Engineer: The target is a bacterial YgiT-type zinc finger domain protein, with this sequence: MQCPVCGGVMEAGKTSLTLERSMERIIVIKNVPALVCKQCGENFIDISVSKQVEKMVISAEKSGIKLGFLEFDQAA

The starting nanobody, numbered sequentially along its chain, is: QVQLVETGGGLVQPGGSLRLSCTASGFTSSDLDMTWYRQAPGKQRELVAVIGPLSIYINYTDSVRGRFTISRDNTKNMVYLQMNSLKPEDTAVYYCNVDDSGSWGQGTQVTVSS

Predicted starting complex, target first:
């Protein structure tokens, strides 16, 4: 798959996403599956992964977590 | 009861821009997907764009990708659709909907004509 930014080769990899909801509400999700461009370093997360990320953050916030690290889990 | 009010439609020339707004009331939408649909006369309502509660999950129908941008402001309970490079085929009534709930507002008319 070619990178839509620079046309380089995309490789499967992992990335971390930092979600700063406010100064007091920061959640980092680690090991998120992504395609990473070897040429420019841009990463792209598919739609199903992005939806799961939102579910994980929403669930953590509802459980009272304001600051934390989550490991990506497609099945959760 | 969810109530949805769409605003910002109008008449524009091809290549022009409009920004649509959707206000949700009677219900907190901050944890739900918000979707823009459109319906041209004699056609079925079609999905235009969807945005998840954290603005991470975002998708568009192919015909608008690169021209339209969906966004949301949860502090104002609002969702927006920025429409650029408008074409005559974009002419339709535009509706927003929360989590495909089956409740619809009156929509806002967008007409792209020279």
């Amino acid at each position: 798959m070619q990178c839509p930014v620079c046309g380089g080769v995309m490789e499967a990899g992992k990335t971390s996403l930092t979600l700063e909801r406010s100064m007091e509400r920061i959640i980092v999700i680690k090991n998120v599956p992504a395609l990473v461009c070897k040429q420019c370093g841009e990463n792209f997360i598919d739609i199903s992964v992005s939806k799961q990320v939102e579910k994980m953050v929403i669930s953590a916030e509802k459980s009272g977590i304001k600051l934390g690290f989550l490991e990506f889990d497609q099945a959760a | 009861q969810v109530q949805l009010v769409e605003t910002g439609g109008g008449l524009v020339q091809p290549g022009g821009s409009l920004r649509l707004s959707c206000t949700a009331s009677g219900f907190t939408s901050s944890d739900l997907d918000m979707t823009w649909y459109r319906q041209a006369p004699g056609k079925q309502r079609e999905l235009v764009a969807v945005i998840g509660p954290l603005s991470i999950y975002i998708n568009y129908t192919d015909s608008v990708r690169g021209r339209f941008t969906i966004s949301r402001d949860n502090t104002k309970n609002m969702v927006y659709l920025q429409m650029n490079s408008l074409k005559p085929e974009d002419t339709a009534v535009y509706y927003c909907n929360v989590d495909d709930s089956g409740s619809w507002g009156q929509g806002t008319q967008v007409t792209v004509s020279s």

Analyst: Every structure and binding effect here comes from computation, not measurement.

Engineer: What does Y57D in the binder's CDR2 do?

Analyst: It is predicted to diminish binding. The tyrosine rests against the target's helical residues I47, S50 and K51, and its backbone hydrogen-bonds to target E54. With aspartate, no reliable binding arrangement emerges. A short, charged side chain probably cannot cover that surface as the ring does. The starting design remains the parent.

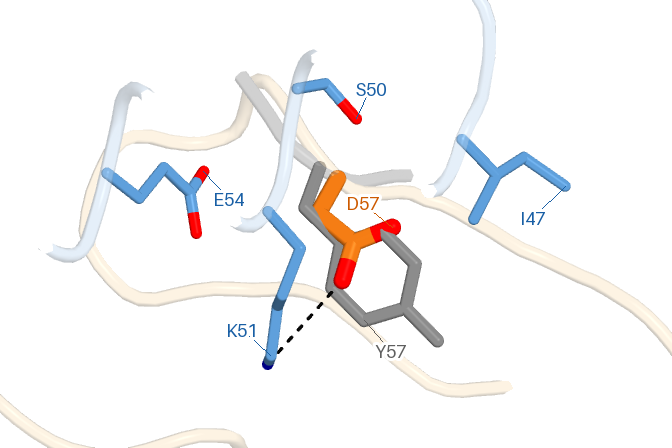
Binder Y57D near target I47, S50, K51 and E54, with the old side chain gray, the new one orange and target residues blue. These views use one predicted model apiece and draw its polar contacts as dashes; the discussion ignores those that don't recur across predictions.

Engineer: What about its neighbor, with I56K?

Analyst: That swap is predicted to be tolerated, with no real gain, so the parent stays. Like isoleucine, lysine touches target L19 and E54 and makes the backbone bond to E54, though it loses S50. Its long hydrocarbon stem may stand in for isoleucine. Meanwhile, binder D31 trades its salt bridge with target K62 for one with R21, and comes near the like-charged E61.

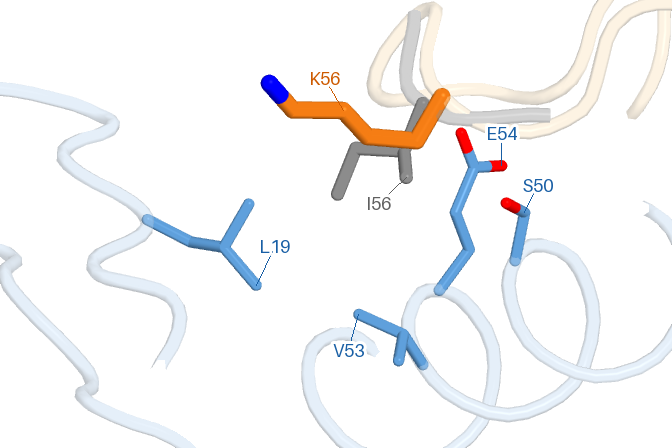
Binder I56K beside target L19, S50, V53 and E54.

Engineer: How does P53G+L54E+S55T fare in the same loop?

Analyst: It underperforms in silico and is dropped. In the parent, P53 leans on target E54 and I58, L54 lies against R21, E54, V57 and I58, and the backbones of L54 and S55 bond to E54. The variant has no dependable placement. Glycine may loosen the loop, and glutamate would bring a negative charge to a partly greasy patch beside the target's own glutamate, but these effects cannot be separated.

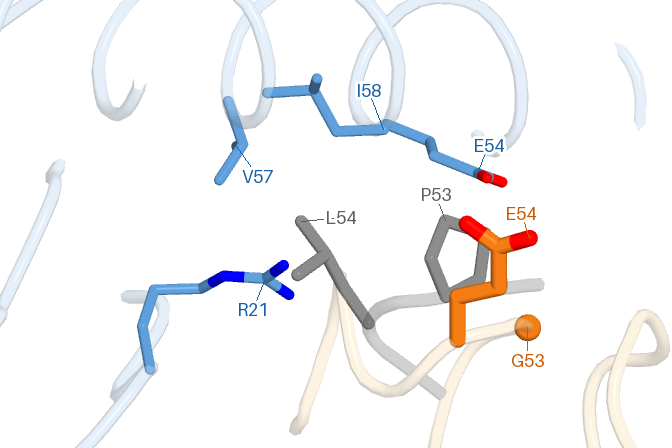
Binder L54E and P53G with target R21, E54, V57 and I58.

Engineer: And D33F+L54F+D99E, which spans all three CDRs?

Analyst: This combination is predicted to boost binding and becomes the parent. Binder D33 sits near target E54, a like charge, whereas F33 lies against K51 and K55, whose stems can suit an aromatic ring. F54 keeps leucine's contacts and adds target L19. D99 has no lasting contact, but the longer E99 forms a salt bridge with target K51.

Elsewhere, binder S30 gains a backbone bond to target R21, while the D31 bridge to K62 and the S55 bond to E54 disappear. Relieved repulsion, fuller packing and the new charge pair could all contribute, and this round does not single one out.

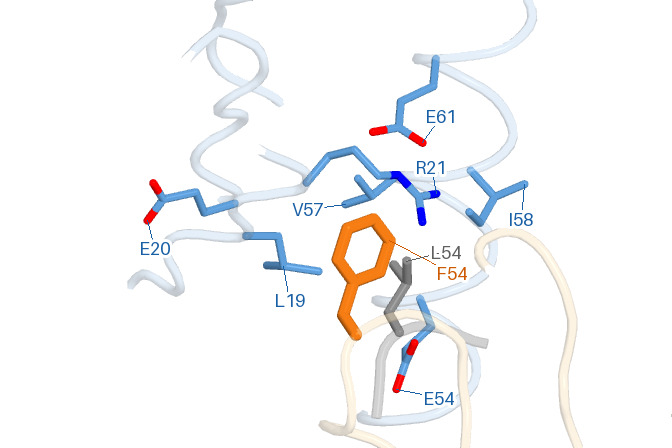
Binder L54F among target L19, E20, R21, E54, V57, I58 and E61.

Engineer: What happens with S30R+D31L+F54L?

Analyst: It is expected to be a much weaker binder, so the parent is unchanged. In the parent's model, S30 bonds to target R21 through its backbone, and D31 pairs with R21 while lying near E61. The variant cannot be placed with confidence. It removes that acid, puts a positive charge near the target's arginine and gives up the ring at binder position 54. Any of these might be responsible.

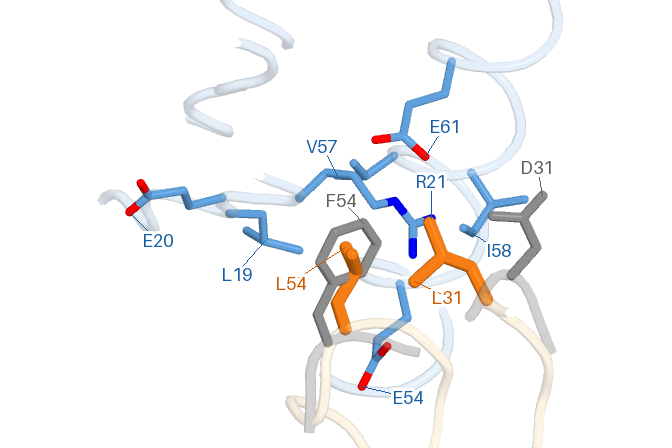
Binder F54L and D31L, laid onto the parent's pose, with target L19, E20, R21, E54, V57, I58 and E61.

Engineer: What does S29I in CDR1 do?

Analyst: It outperforms the parent in silico and is carried forward. Neither serine nor isoleucine makes a steady contact with the target, so the contacts do not explain the gain. An effect on the loop's shape is possible, but that is a guess.

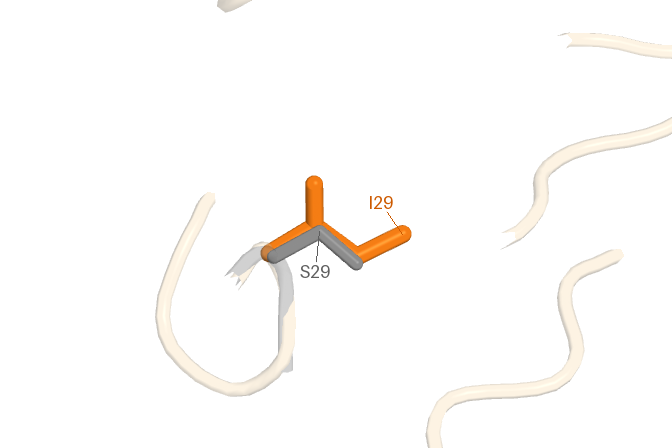
Binder S29I, with no target residue close enough to be drawn.

Engineer: How about S30Q+D31Y+I56Y?

Analyst: The set is computed to be unfavorable, and it is not kept. Binder Q30 only grazes target R21, losing serine's backbone bond. Y31 hydrogen-bonds to target E61 and rests on E61 and K62, where D31 makes only glancing contacts in this parent. Y56 keeps L19 and E54 and bonds to the backbone of target T18, but leaves S50. New hydrogen bonds do not guarantee a better prediction, though which swap costs most is unclear.

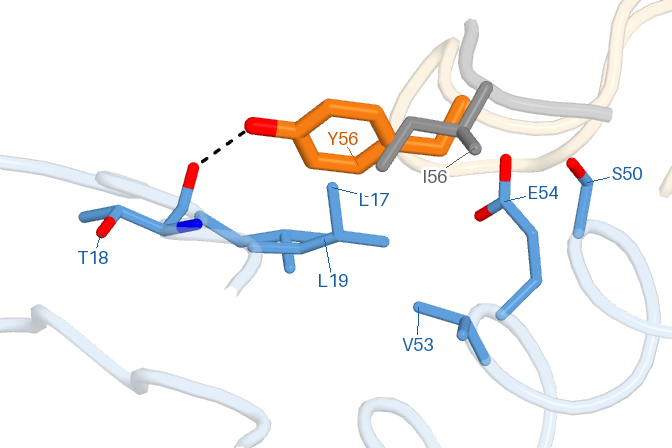
Binder I56Y with target L17, T18, L19, S50, V53 and E54.

Engineer: What is the effect of F54G alone?

Analyst: It is predicted to be severely damaging and is discarded. The binder's phenylalanine spans target L19 and R21 on a strand and the helical E54, V57 and I58. Glycine has no side chain to fill that space, and no credible complex emerges. The ring looks like an anchor, although glycine's flexibility may also unsettle the loop.

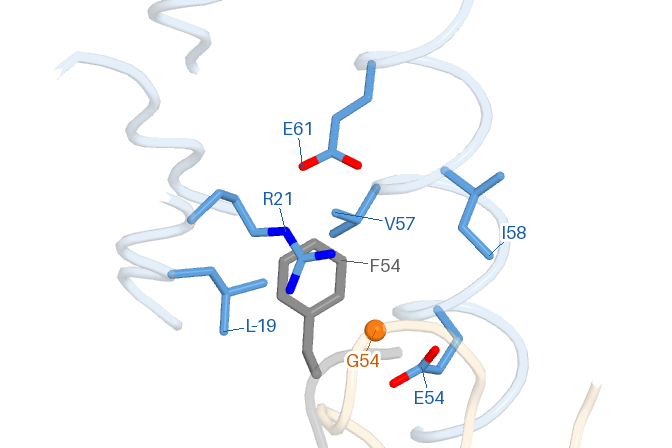
Binder F54G with target L19, R21, E54, V57, I58 and E61.

Engineer: And F54V?

Analyst: Valine is predicted to diminish binding sharply, so phenylalanine stays. V54 still touches target L19, R21, E54 and V57 and keeps the backbone bond, but it no longer reaches I58. A salt bridge from binder D31 to target K62 and a backbone bond from P53 to R21 appear without making up the loss. Hydrophobic character alone seems insufficient here, and size probably matters too.

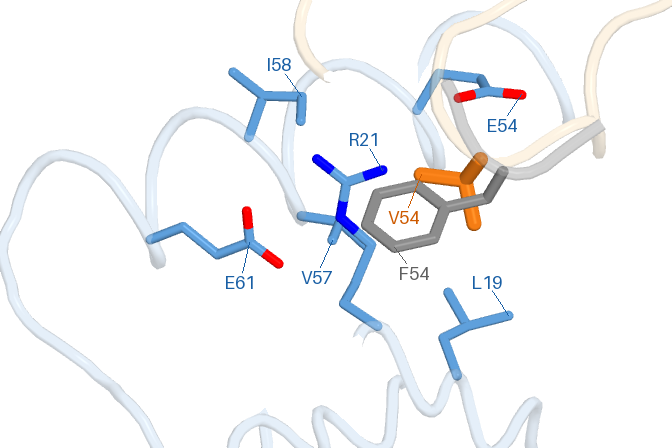
Binder F54V with target L19, R21, E54, V57, I58 and E61.

Engineer: Where does G52K+I56V+Y57F land?

Analyst: It underperforms badly in silico and is set aside, with no trustworthy pose to inspect. In the parent, G52 just brushes target E54, while I56 and Y57 cover L19, I47, S50, K51 and E54 between them. Lysine might attract that glutamate, but it may not fit where glycine sits. The shorter valine and the missing tyrosine hydroxyl could also contribute.

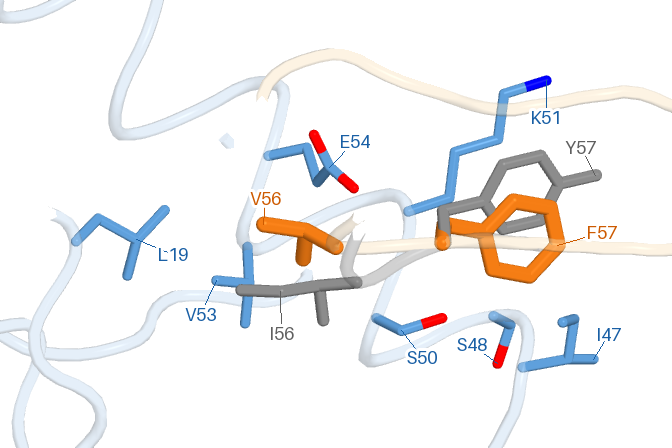
Binder Y57F and I56V, laid onto the parent's pose, with target L19, I47, S48, S50, K51, V53 and E54.

Engineer: What does S55T do by itself?

Analyst: It is computed to be about neutral, and the parent keeps serine. In this comparison, both residues bond to target E54 through the backbone, which plausibly makes the extra methyl group unimportant. That suggests the earlier P53G+L54E+S55T loss owes more to its other swaps, though the parent differs.

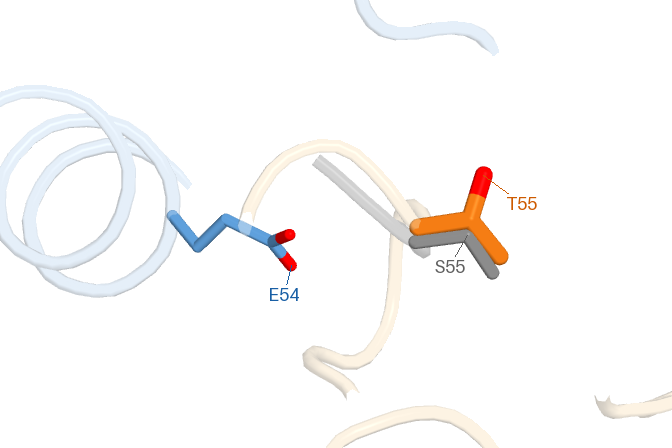
Binder S55T beside target E54.

Engineer: And I56L?

Analyst: Leucine is predicted to be advantageous, and this design becomes the parent. It keeps target S50 and E54, including the backbone bond, and exchanges L19 for the helical V53. Leucine is the same size as isoleucine but branches farther from the backbone, which may fit the helix surface better.

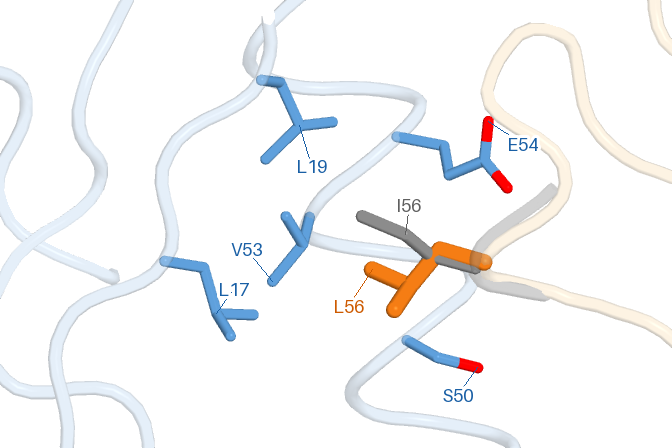
Binder I56L with target L17, L19, S50, V53 and E54.

Engineer: How does F54V behave on this parent?

Analyst: It is expected to be a weaker binder, by a smaller margin than before, and is not adopted. Valine keeps target R21, E54 and V57 but loses both L19 and I58. New backbone bonds from binder P53 to target R21 and from S55 to E54 do not compensate. Both parents point to the value of the ring's reach.

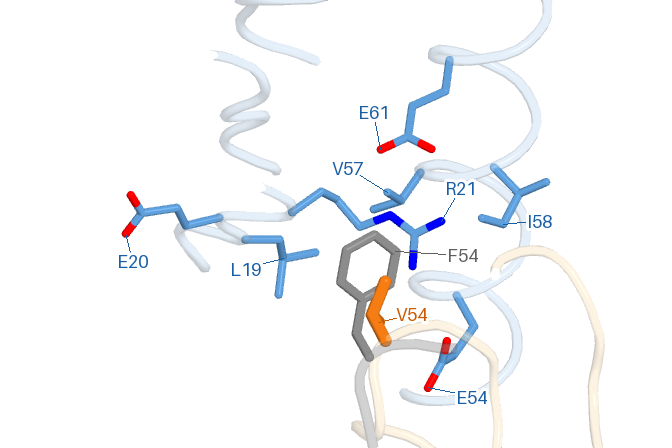
Binder F54V with target L19, E20, R21, E54, V57, I58 and E61.

Engineer: What about N59T, farther along CDR2?

Analyst: Predicted binding is essentially unchanged, and so is the parent. Asparagine and threonine both rest against target I47, so either small polar side chain seems adequate for this peripheral contact.

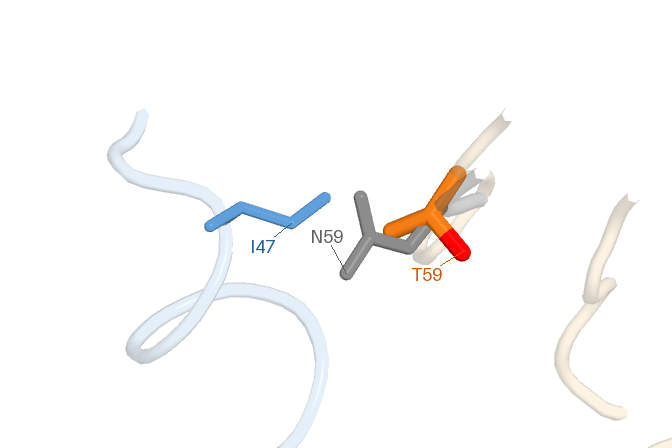
Binder N59T beside target I47.

Engineer: What comes of D31N+L56G+Y57F?

Analyst: It is computed to be highly unfavorable and is left behind. The binder settles in a different pose. N31 lies against target R21 and bonds to it through the backbone, whereas D31 rests on I58. G56 has no stable contact. F57 covers target L17, L19, S50 and V53, giving up tyrosine's contacts with I47, K51 and E54. The ring may be moving into space that leucine vacates, but no swap is isolated.

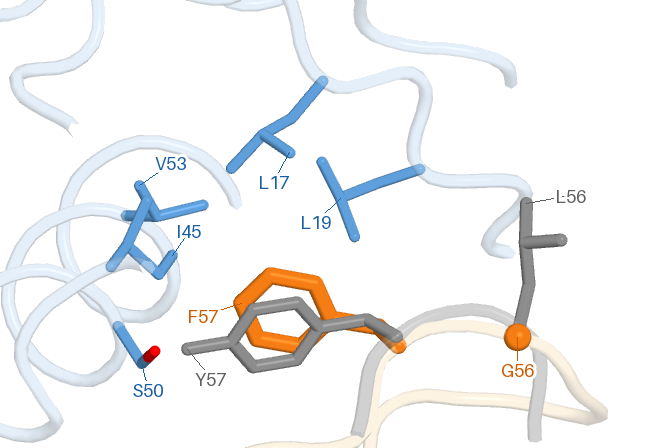
Binder Y57F and L56G, with the parent laid onto the new pose, near target L17, L19, I45, S50 and V53.

Engineer: And D31S alone?

Analyst: It is predicted to be tolerated without improving on the parent, which stays. Aspartate's contact with target I58 gives way to a hydrogen bond from serine to R21. Binder position 31 changes partners from model to model, and its charge appears dispensable here.

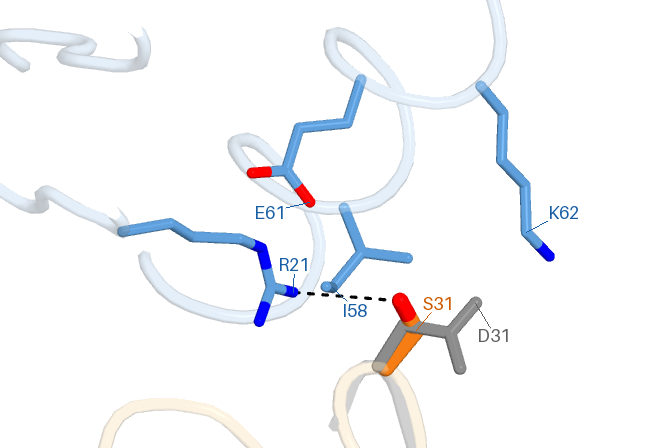
Binder D31S with target R21, I58, E61 and K62.

Engineer: What does P53M do?

Analyst: Methionine is predicted to be very damaging, so proline is retained. P53 fits against target E54 and I58, and the variant finds no convincing pose. Proline's compact, rigid ring may shape the loop so that F54 can seat itself. That would also fit the loss with the combination containing P53G.

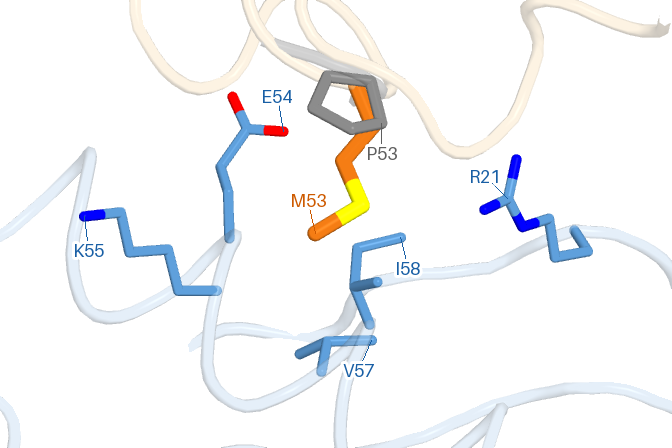
Binder P53M, laid onto the parent's pose, with target R21, E54, K55, V57 and I58.

Engineer: Which design comes out best overall?

Analyst: The one carrying S29I+D33F+L54F+I56L+D99E. It is expected to be a far stronger binder than the start, although its modelled interface is only moderately certain. Its sequence is: QVQLVETGGGLVQPGGSLRLSCTASGFTISDLFMTWYRQAPGKQRELVAVIGPFSLYINYTDSVRGRFTISRDNTKNMVYLQMNSLKPEDTAVYYCNVEDSGSWGQGTQVTVSS

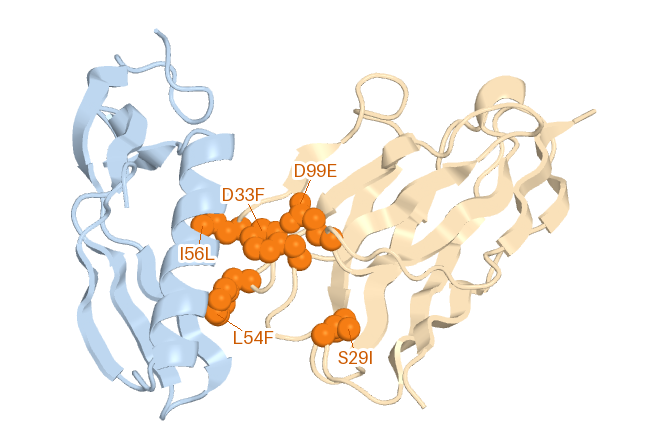
The whole final complex, with the target pale blue, the binder pale orange and side chains that differ from the start as orange spheres.

Engineer: So what does this target want from a binder?

Analyst: The predictions favor a CDR2 that covers the target's helical surface from I47 to I58 and offers backbone hydrogen bonds to its E54. At binder position 54, they favor a large hydrophobic ring bridging target L19 and R21 to V57 and I58. Around it, they favor proline at 53, leucine at 56 against target V53, and tyrosine at 57 over target I47, S50 and K51.

Binder F33 against the target's lysines and E99 paired with K51 belong to the favored design, though neither is assessed alone. I29 is favored for reasons the contacts do not reveal. Binder positions 31, 55 and 59 accept the small polar replacements tried singly.

The predictions argue against glycine or valine at binder position 54, methionine at 53 and aspartate at 57. More tentatively, they discourage placing acidic side chains beside target E54 or giving up close packing for extra hydrogen bonds.